The target is an HTH OST-type domain-containing protein from Panagrolaimus sp. JU765.

Target sequence: MPPDDFEKIRRQVHTIVSTDANGMSLEDLLEDIKAMFGYDLPELAKDHGYTAVQLLEMMVDDVIVETNGDEYWIQAMVKQDTKHV
Starting binder: NNYENKDFSGMSREEIIALVREELAEQREEIREMVKTGYIPEEAAEAIEDQLDAVEEALENPEFTERTADVLRRLIGAGERELEEAREIIRRN

The predicted pose of the binder on its target:
């Protein structure tokens, strides 16, 4: 069951991740969220029965969650403007 | 992710917030004009407005740190880059 603020959280995440064209590590994303919006995404996700990664994976139209070796890498999804490749 | 812009390092929290609010107002005004004149589609404007909304929400964060200021600078810069990209697309045509 998604968090009550899911649309707001989704927007906040996409906004931060989109500042880096190549994406950012999960750790950097979590720290930026806390610095900008004052909450700890893993704790918020846990309150709704999810991990932070699970919550990010639910944002299928906003971010891409990839493994980079042993770490997660988060990239902003391009808003469907041109995916002709 | 390192940012090399340190121009906020001498400003109080309130000074940074005031500067950010002024930049937000300017970017919102420019977005409105670009949509009104047909220079950008509403979808592009919505993406930029979402970023500006996120920045405005961050100004309500009671834990304002130097990392907060760094991220704010990045977000404002991203908004300006999107506006510049929109102008370039229009100019090509």
């Amino acid at each position: 069951m998604p968090p009550d603020d899911f649309e707001k959280i989704r927007r906040q995440v996409h906004t931060i991740v989109s500042t880096d064209a190549n994406g950012m590590s999960l750790e950097d994303l979590l720290e930026d969220i806390k610095a900008m919006f004052g909450y700890d995404l893993p704790e918020l996700a846990k309150d709704h029965g999810y991990t932070a990664v699970q919550l990010l994976e639910m944002m299928v139209d906003d971010v891409i969650v990839e493994t980079n070796g042993d770490e997660y890498w988060i990239q902003a999804m391009v808003k469907q403007d041109t995916k002709h490749v | 992710n390192n940012y090399e812009n340190k121009d906020f390092s001498g400003m109080s929290r309130e000074e940074i917030i005031a500067l950010v609010r002024e930049e937000l107002a300017e970017q919102r005004e420019e977005i409105r004009e670009m949509v009104k004149t047909g220079y950008i589609p509403e979808e592009a404007a919505e993406a930029i407005e979402d970023q500006l909304d996120a920045v405005e929400e961050a100004l309500e964060n009671p834990e304002f740190t130097e990392r907060t200021a760094d991220v704010l600078r990045r977000l404002i810069g991203a908004g300006e880059r999107e506006l510049e990209e929109a102008r370039e697309i229009i100019r090509r045509n």

Every structure and every verdict on binding below was computed from predicted models, not measured.

### Round 1: positions 54, 61 and 71

The substitutions were Ala54Leu, Asn61Asp and Val71Thr. On the binder's second helix, Ala54 lay against the target's Thr15 and Phe37. Asn61, in the loop after that helix, hydrogen-bonded to the backbone of Ala35 and touched Met36. Val71, on the third helix, sat against Asp32 and Met36.

Predicted affinity fell sharply, and the starting design remained the best design so far. The model of the variant was too uncertain to show its contacts. One possible reason is size: Leu is much bulkier than the Ala it replaced at a close contact.

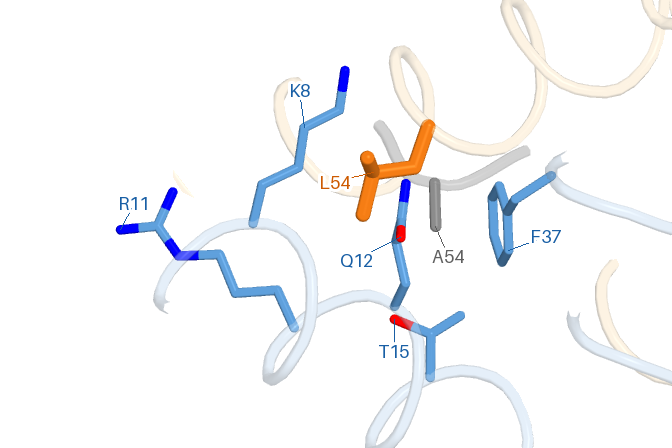
Ala54Leu beside the target's Arg11, Thr15 and Phe37, with the old side chain in gray, the new one in orange and target residues in blue. In every panel, a dashed line is a polar contact in that particular model; only those that persist from model to model count as bonds in the text.

### Round 2: positions 1, 58 and 72

Asn1Leu, Ala58Leu and Leu72Gln came next. Asn1, near the chain's start, had no steady contact with the target. Ala58, near the end of helix 2, rested on Met36 and Phe37, and Leu72 on helix 3 also met Met36.

The variant was predicted to bind much worse and was set aside. Its contacts could not be read with confidence. Gln72 may have contributed, since it offers a polar group where a greasy side chain had met Met36, but the three changes were not separated.

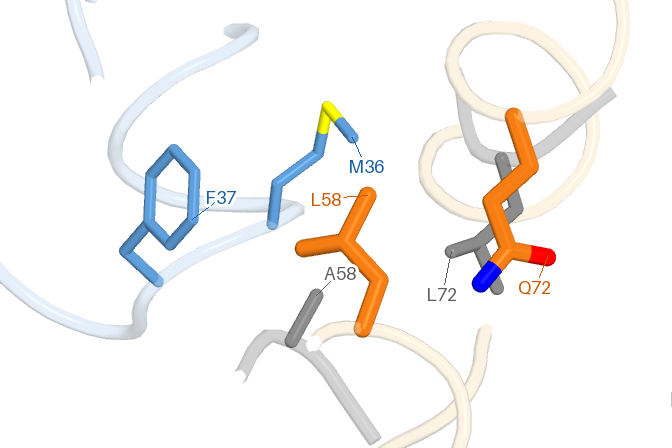
Ala58Leu and Leu72Gln near the target's Met36 and Phe37.

### Round 3: positions 61, 68 and 75

This round combined Asn61Ser, Thr68Asp and Leu75Ile. Asn61 held its hydrogen bond to the Ala35 backbone. Thr68, at the start of helix 3, bonded to that same backbone and touched Ala35. Leu75, further along the helix, nestled among the target's Thr15, Thr19 and Met36.

The combination was predicted to weaken binding greatly, so the starting design was kept. No dependable contacts emerged. Asp68 is a plausible contributor, as it puts a negative charge where a neutral side chain had been.

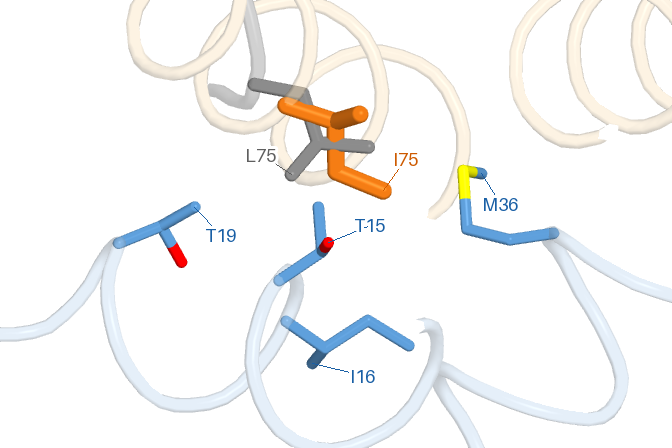
Leu75Ile among the target's Thr15, Thr19 and Met36.

### Round 4: positions 32, 48 and 61

Here the substitutions were Arg32Glu, Ile48Phe and Asn61Arg. Neither Arg32 on helix 1 nor Ile48 on helix 2 had a steady target contact. Asn61 still bonded to the Ala35 backbone and touched Met36.

Predicted affinity rose, and all three substitutions were carried forward in a new best design so far. Arg61 now hydrogen-bonded to the backbone of Phe37 and lay against that residue, while Glu32 and Phe48 still met nothing on the target. The longer reach of Arg may have helped, though effects of the other two within the binder cannot be excluded.

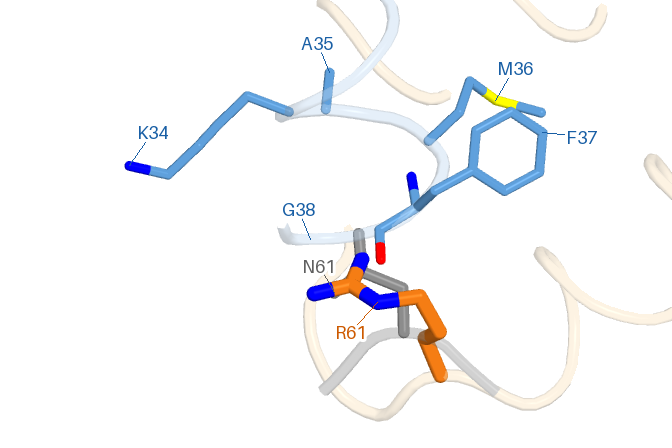
Asn61Arg near the target's Ala35, Met36 and Phe37.

### Round 5: positions 4, 47 and 61

Glu4Tyr, Ala47Phe and Arg61Asn were made on the new best. Glu4, in the opening loop, touched nothing on the target, and Ala47 on helix 2 only grazed Lys79. Arg61 had its contact and hydrogen bond at Phe37.

The variant was predicted to bind worse, and the round 4 design stayed in place. Phe47 now lay against the target's His14, and Asn61 returned to the Ala35 backbone, giving up Phe37. With contacts both gained and lost, the model does not settle which change was harmful.

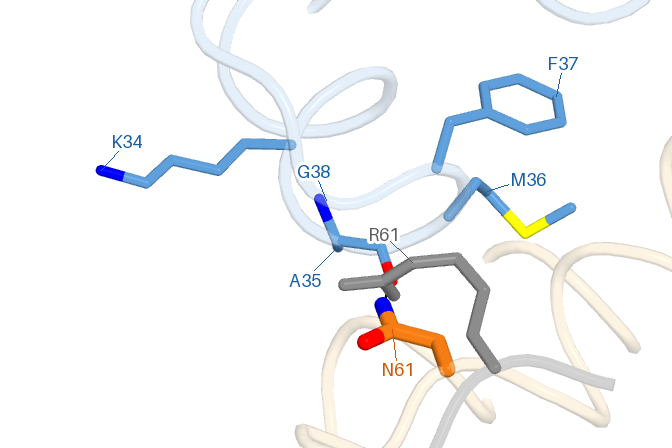
Arg61Asn near the target's Ala35, Met36 and Phe37.

### Round 6: positions 47, 58 and 61

Ala47Phe and Arg61Asn appeared again, this time with Ala58Leu. The old residues were as before: Ala47 close to Lys79, Ala58 against Met36 and Phe37, and Arg61 on Phe37.

Predicted affinity dropped a long way, leaving the best design so far unchanged. The binding pose was unclear, so there are no new contacts to explain the drop, and no single substitution can be blamed.

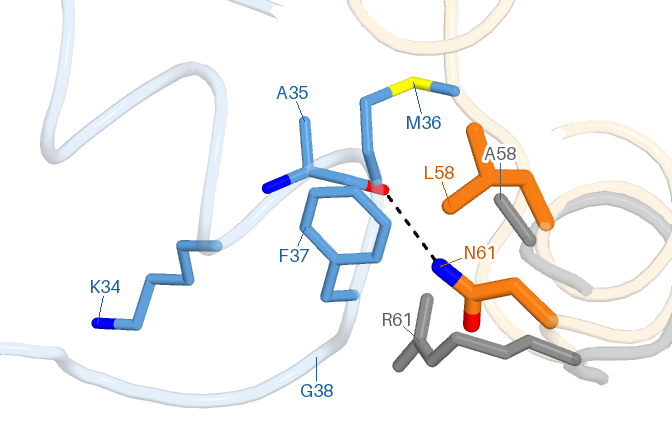
Arg61Asn and Ala58Leu around the target's Met36 and Phe37.

### Round 7: positions 41, 58 and 61

Pro41Ser joined Ala58Leu and Arg61Asn. Pro41, in the loop before helix 2, had no steady target contact at this stage. Ala58 and Arg61 made the contacts already described.

Again the variant was predicted to bind far worse, and it was not carried forward. The model gave no reliable contacts. Leu58 and Asn61 were shared with round 6, but neither was tested alone, so the cause stays open.

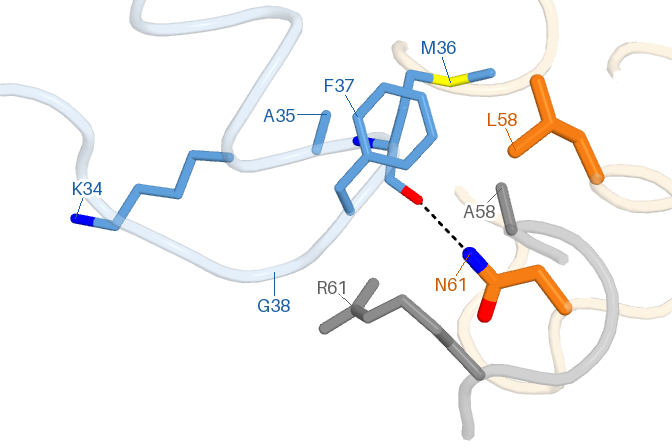
Arg61Asn and Ala58Leu around the target's Met36 and Phe37, in the variant that also carries Pro41Ser.

### Round 8: positions 58, 67 and 74

The substitutions were Ala58Pro, Arg67Leu and Arg74Tyr. Ala58 touched Met36 and Phe37. On helix 3, Arg67 formed salt bridges with the target's Glu31 and Asp32, lay against Glu31 and Ala35, and hydrogen-bonded to the Asp28 backbone. Arg74 formed a salt bridge with Asp32 and both touched and hydrogen-bonded to Thr19.

This was predicted to weaken binding severely, and the previous best held. No trustworthy contacts remained to compare. A likely factor is charge: two positive side chains facing acidic residues were lost together, although Pro can also disturb a helix.

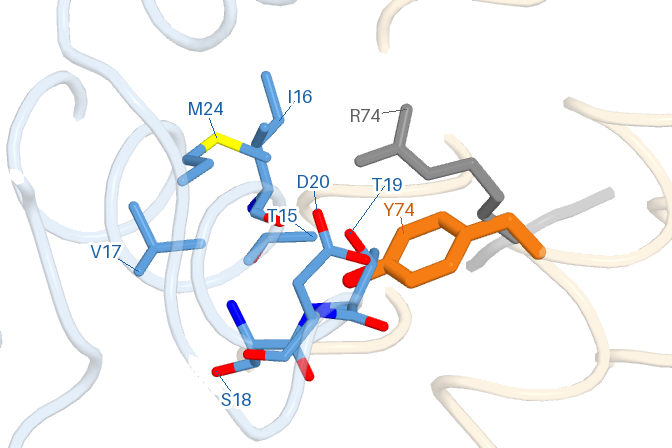
Arg74Tyr, laid onto the earlier design's pose, near the target's Thr19.

### Round 9: positions 58, 67 and 75

Ala58Ile, Arg67Asn and Leu75Lys were combined. Ala58 and Arg67 had the same partners as in round 8, and Leu75 sat among Thr15, Thr19 and Met36.

Predicted affinity again fell steeply, and the best design so far did not change. The new contacts were too uncertain to read. Lys75 may have been costly because it places a charge where a greasy side chain had met Met36, while Asn67 also gave up a positive charge.

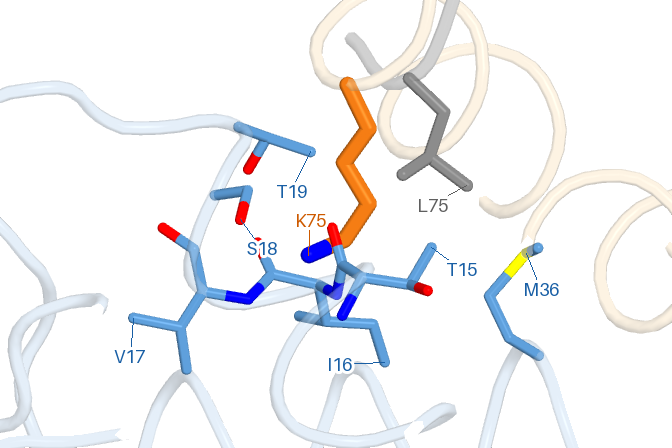
Leu75Lys, laid onto the earlier design's pose, near the target's Thr15, Thr19 and Met36.

### Round 10: positions 28, 47 and 58

This set was Arg28Met, Ala47Phe and Ala58Leu. Arg28, on helix 1, had no steady target contact. Ala47 just reached Lys79, and Ala58 rested on Met36 and Phe37.

The variant was predicted to bind much better and became the best design so far, with all three substitutions kept. Phe47 lay against His14 and Ser18, and Leu58 against Met36. Elsewhere, the binder's Glu57 now touched Phe37, and Asp53 formed a salt bridge with the target's Arg11. The broad aromatic face of Phe47 probably added useful contact, but the gain belongs to the set, not to any one member.

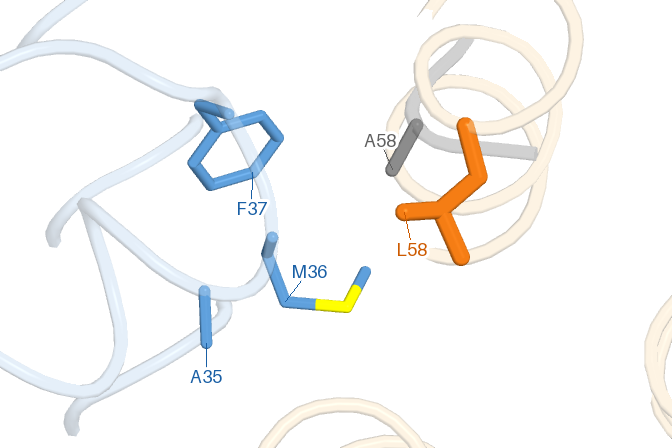
Ala58Leu near the target's Met36 and Phe37.

### Round 11: positions 61, 67 and 74

Arg61Gln, Arg67Asp and Arg74Asp were tried on the improved design. Arg61 now touched Phe37 and Gly38. Arg67 had salt bridges with Asp28, Glu31 and Asp32, and Arg74 had one with Asp32 as well as its bond to Thr19.

Predicted affinity fell drastically, and the round 10 design was retained. Its contacts were lost to an unclear pose. Charge offers a simple explanation: two Asp residues would tend to repel the acidic side chains that the Arg residues had attracted.

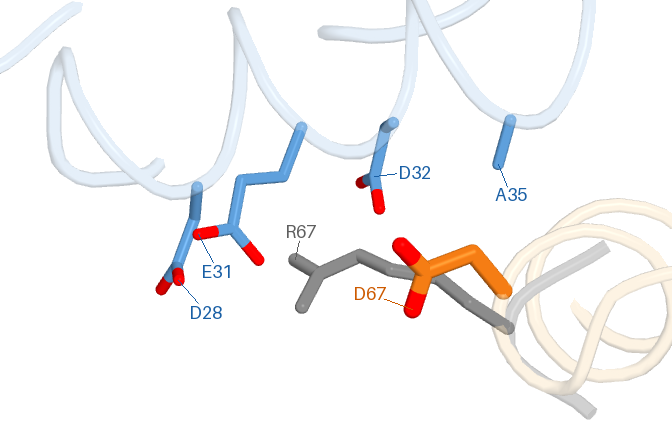
Arg67Asp, laid onto the earlier design's pose, near the target's Asp28, Glu31 and Asp32.

### Round 12: positions 41, 50 and 61

The substitutions were Pro41Glu, Asp50Glu and Arg61Ser. Pro41 now lay against the target's Asp81. Asp50, on helix 2, both touched Arg11 and formed a salt bridge with it, and Arg61 covered Phe37 and Gly38.

The combination was predicted to bind worse and was dropped. Glu41 lost steady contact, and Ser61 hardly reached Gly38. Glu50 still touched Arg11 and gained a hydrogen bond with His14, but the salt bridge was gone. Repulsion between Glu41 and Asp81 is one plausible contributor.

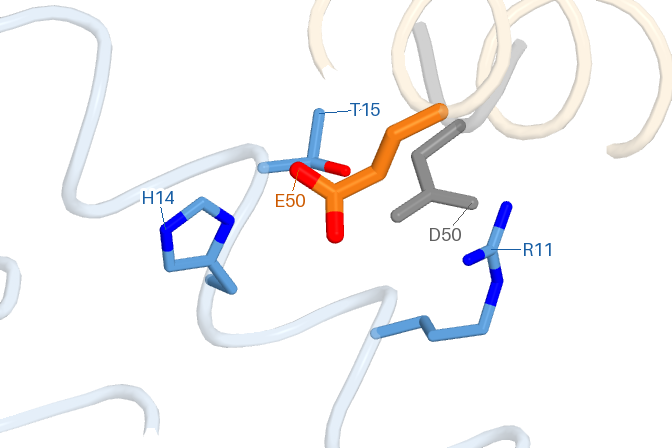
Asp50Glu near the target's Arg11 and His14.

### Round 13: positions 19, 41 and 61

Leu19Ala, Pro41Ser and Arg61Asn formed the next set. Leu19, on helix 1, made no steady contact with the target. Pro41 sat on Asp81, and Arg61 on Phe37 and Gly38.

Predicted affinity was essentially unchanged, so the round 10 design remained the reference. Ser41 kept its touch on Asp81 and hydrogen-bonded to its backbone, while Asn61 bonded to the backbones of Ala35 and Met36. The salt bridge between Asp53 and Arg11 disappeared. These polar gains may roughly have offset the losses.

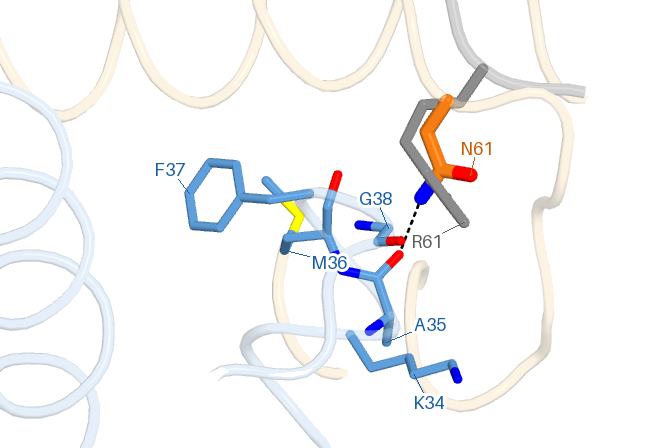
Arg61Asn near the target's Ala35, Met36 and Phe37.

### Round 14: positions 5, 61 and 68

Asn5Gly, Arg61Leu and Thr68Ser came together. Asn5, in the opening loop, met nothing steady on the target. Arg61 touched Phe37 and Gly38, and Thr68 hydrogen-bonded to the Ala35 backbone.

The variant was predicted to bind about as well as the best design so far, which was not replaced. Leu61 lay against Met36, Phe37 and Gly38, but Ser68 lost its hydrogen bond and the Asp53 salt bridge went missing. The greasy match between Leu61 and its neighbors may have compensated.

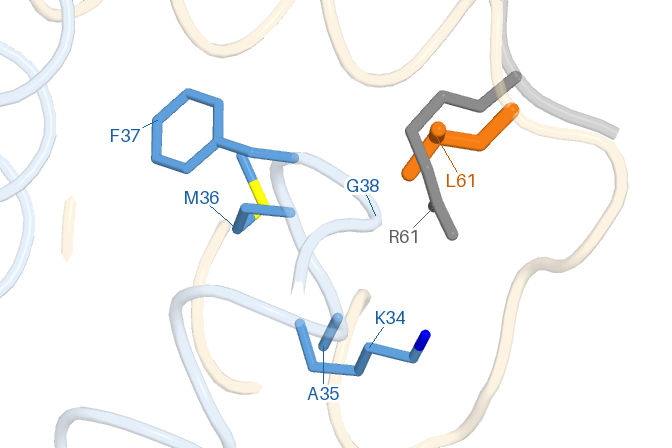
Arg61Leu near the target's Met36, Phe37 and Gly38.

### Round 15: positions 61, 67 and 75

Arg61Leu returned, with Arg67Tyr and Leu75Phe. Arg61 had its contacts at Phe37 and Gly38, Arg67 its salt bridges to Asp28, Glu31 and Asp32, and Leu75 now touched only Thr19.

Binding was predicted to weaken greatly, and nothing was carried forward. Phe75 actually touched more of the target, reaching Thr15, Thr19 and Met36. Tyr67 kept contact with Glu31 and Ala35 and hydrogen-bonded to Glu31, but made no salt bridges. Losing that positive charge beside three acidic residues is the likeliest reason the contacts offer.

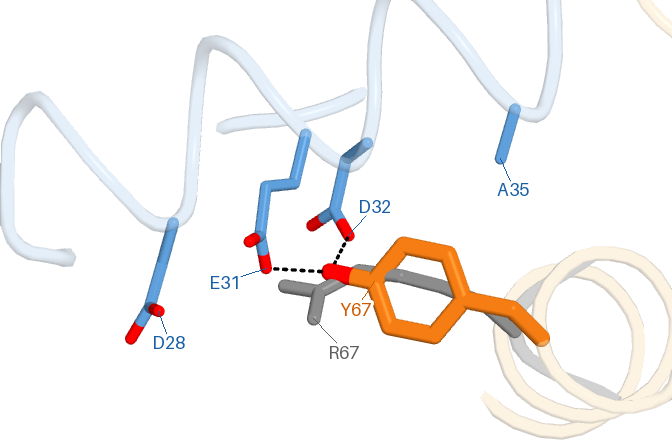
Arg67Tyr near the target's Asp28, Glu31 and Asp32.

### Round 16: positions 47, 58 and 61

The set was Phe47Val, Leu58Phe and Arg61Lys. Phe47 lay on His14 and Ser18, Leu58 on Met36, and Arg61 on Phe37 and Gly38.

Predicted affinity fell, and the round 10 design was kept. Val47 shifted to Lys79, Phe58 stayed on Met36, and Lys61 scarcely met Phe37. Val is smaller than Phe and lacks its aromatic ring, which may explain part of the loss.

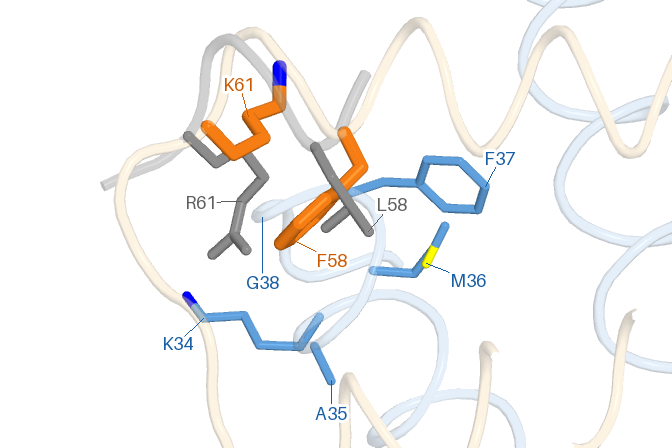
Arg61Lys and Leu58Phe near the target's Met36 and Phe37.

### Round 17: positions 41, 55 and 92

Pro41Leu, Val55Ser and Arg92Tyr were introduced. Pro41 touched Asp81, Val55 on helix 2 only skimmed Met36, and Arg92, near the end of helix 3, had no steady contact.

The variant was predicted to bind far worse, leaving the best design so far in place. No reliable pose was available, and such modest starting contacts do not account for so large a drop.

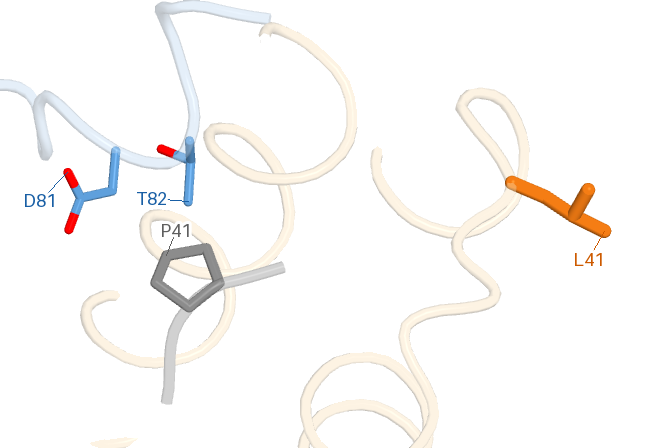
Pro41Leu, laid onto the earlier design's pose, near the target's Asp81 and Thr82.

### Round 18: positions 43, 54 and 61

Glu43Gln, Ala54Leu and Arg61Tyr were combined. Glu43, early in helix 2, sat near Asp81, which carries the same negative charge. Ala54 touched Phe37, and Arg61 touched Phe37 and Gly38.

Predicted affinity fell heavily, so the variant was discarded. Leu54 and Tyr61 both gained contacts, Leu54 reaching Thr15, Met36 and Phe37. Yet Asp50 no longer touched Arg11, Glu57 lost its salt bridge with Lys8, and Leu72 left Met36. The extra bulk of Leu54 may have disturbed the surrounding fit.

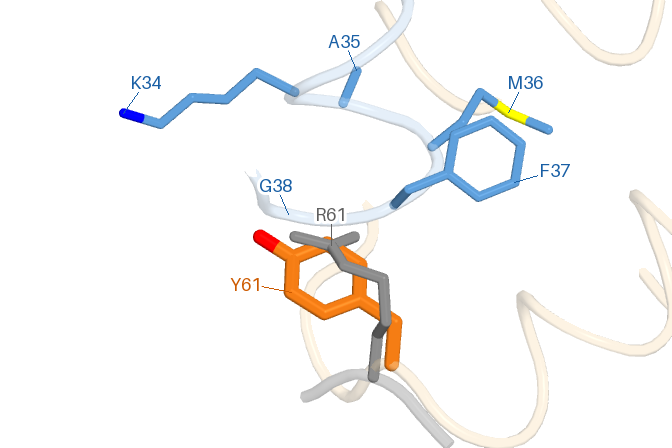
Arg61Tyr near the target's Met36, Phe37 and Gly38.

### Round 19: positions 41, 67 and 72

The substitutions were Pro41His, Arg67His and Leu72Ile. Pro41 rested on Asp81, Arg67 held its three acidic partners, and Leu72 lay against Met36.

The variant was predicted to bind worse and was not adopted. His41 moved to Thr82, Lys83 and Val85, with a hydrogen bond between its backbone and that of Lys83. Ile72 stayed on Met36. His67 kept a hydrogen bond to Asp32 but no salt bridges, perhaps because His is shorter than Arg and usually less positively charged.

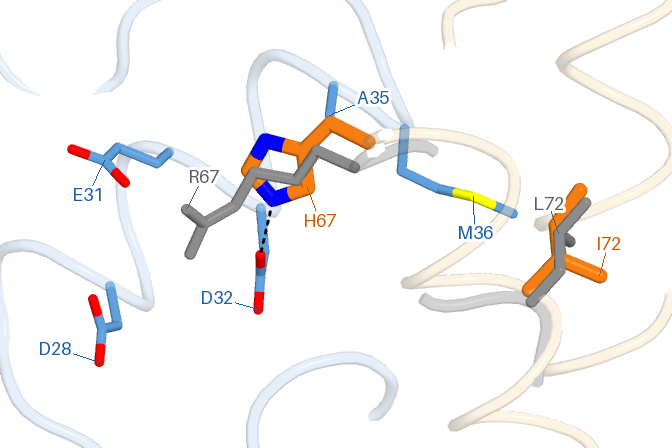
Arg67His and Leu72Ile near the target's Glu31, Asp32 and Met36.

### The final design

The round 10 design was the best overall, with a large predicted improvement over the start. It carries Arg28Met, Arg32Glu, Ala47Phe, Ile48Phe, Ala58Leu and Asn61Arg.

Final binder: NNYENKDFSGMSREEIIALVREELAEQMEEIEEMVKTGYIPEEAAEFFEDQLDAVEELLERPEFTERTADVLRRLIGAGERELEEAREIIRRN

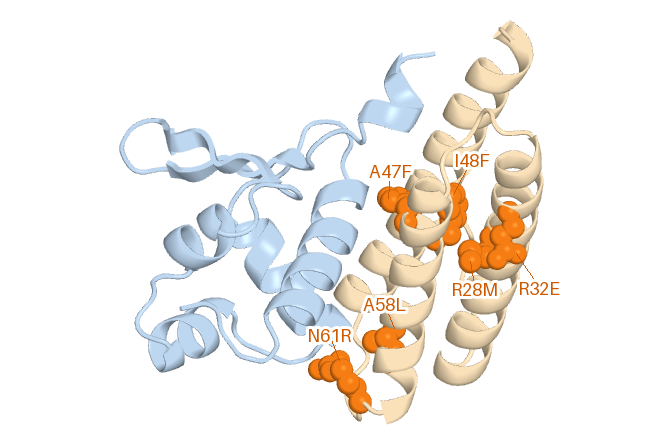
The whole final complex, with the target in pale blue, the binder in pale orange and the side chains that differ from the start as orange spheres.

### What this target wants from a binder

The predictions favor positive charge facing the target's acidic patch of Asp28, Glu31 and Asp32. Arg67 and Arg74 supplied it, and every set that replaced either one was predicted to bind worse. Those sets always held other changes, so the size of each Arg's share is unknown. On the opposite side, Asp50 and Asp53 suited the target's Arg11, although losing the Asp53 salt bridge did not always lower predicted affinity.

Around Met36 and Phe37, the predictions favor greasy side chains that fit closely. Leu72 and Leu75 did this work on helix 3, and no set replacing either was predicted to match the best design. Position 54 is better left small, as both sets with Leu there fell sharply. Leu58 needs more care: it failed in three sets and belonged to the best one, so its value seems to depend on its companions. Phe47 shows a similar dependence, but in the final design it covers His14 and Ser18 well.

Position 61 is more forgiving. Arg arrived with an early gain, yet later sets with Asn or Leu were predicted to bind about equally well. Ser, Lys, Gln and Tyr appeared only in weaker sets there, without being isolated. Near Asp81, position 41 tolerated Ser in one set, while Glu, Leu and His came with losses.

Overall, the predictions advise against acidic side chains facing the acidic patch, polar or charged replacements in the greasy contacts around Met36, and added bulk at position 54.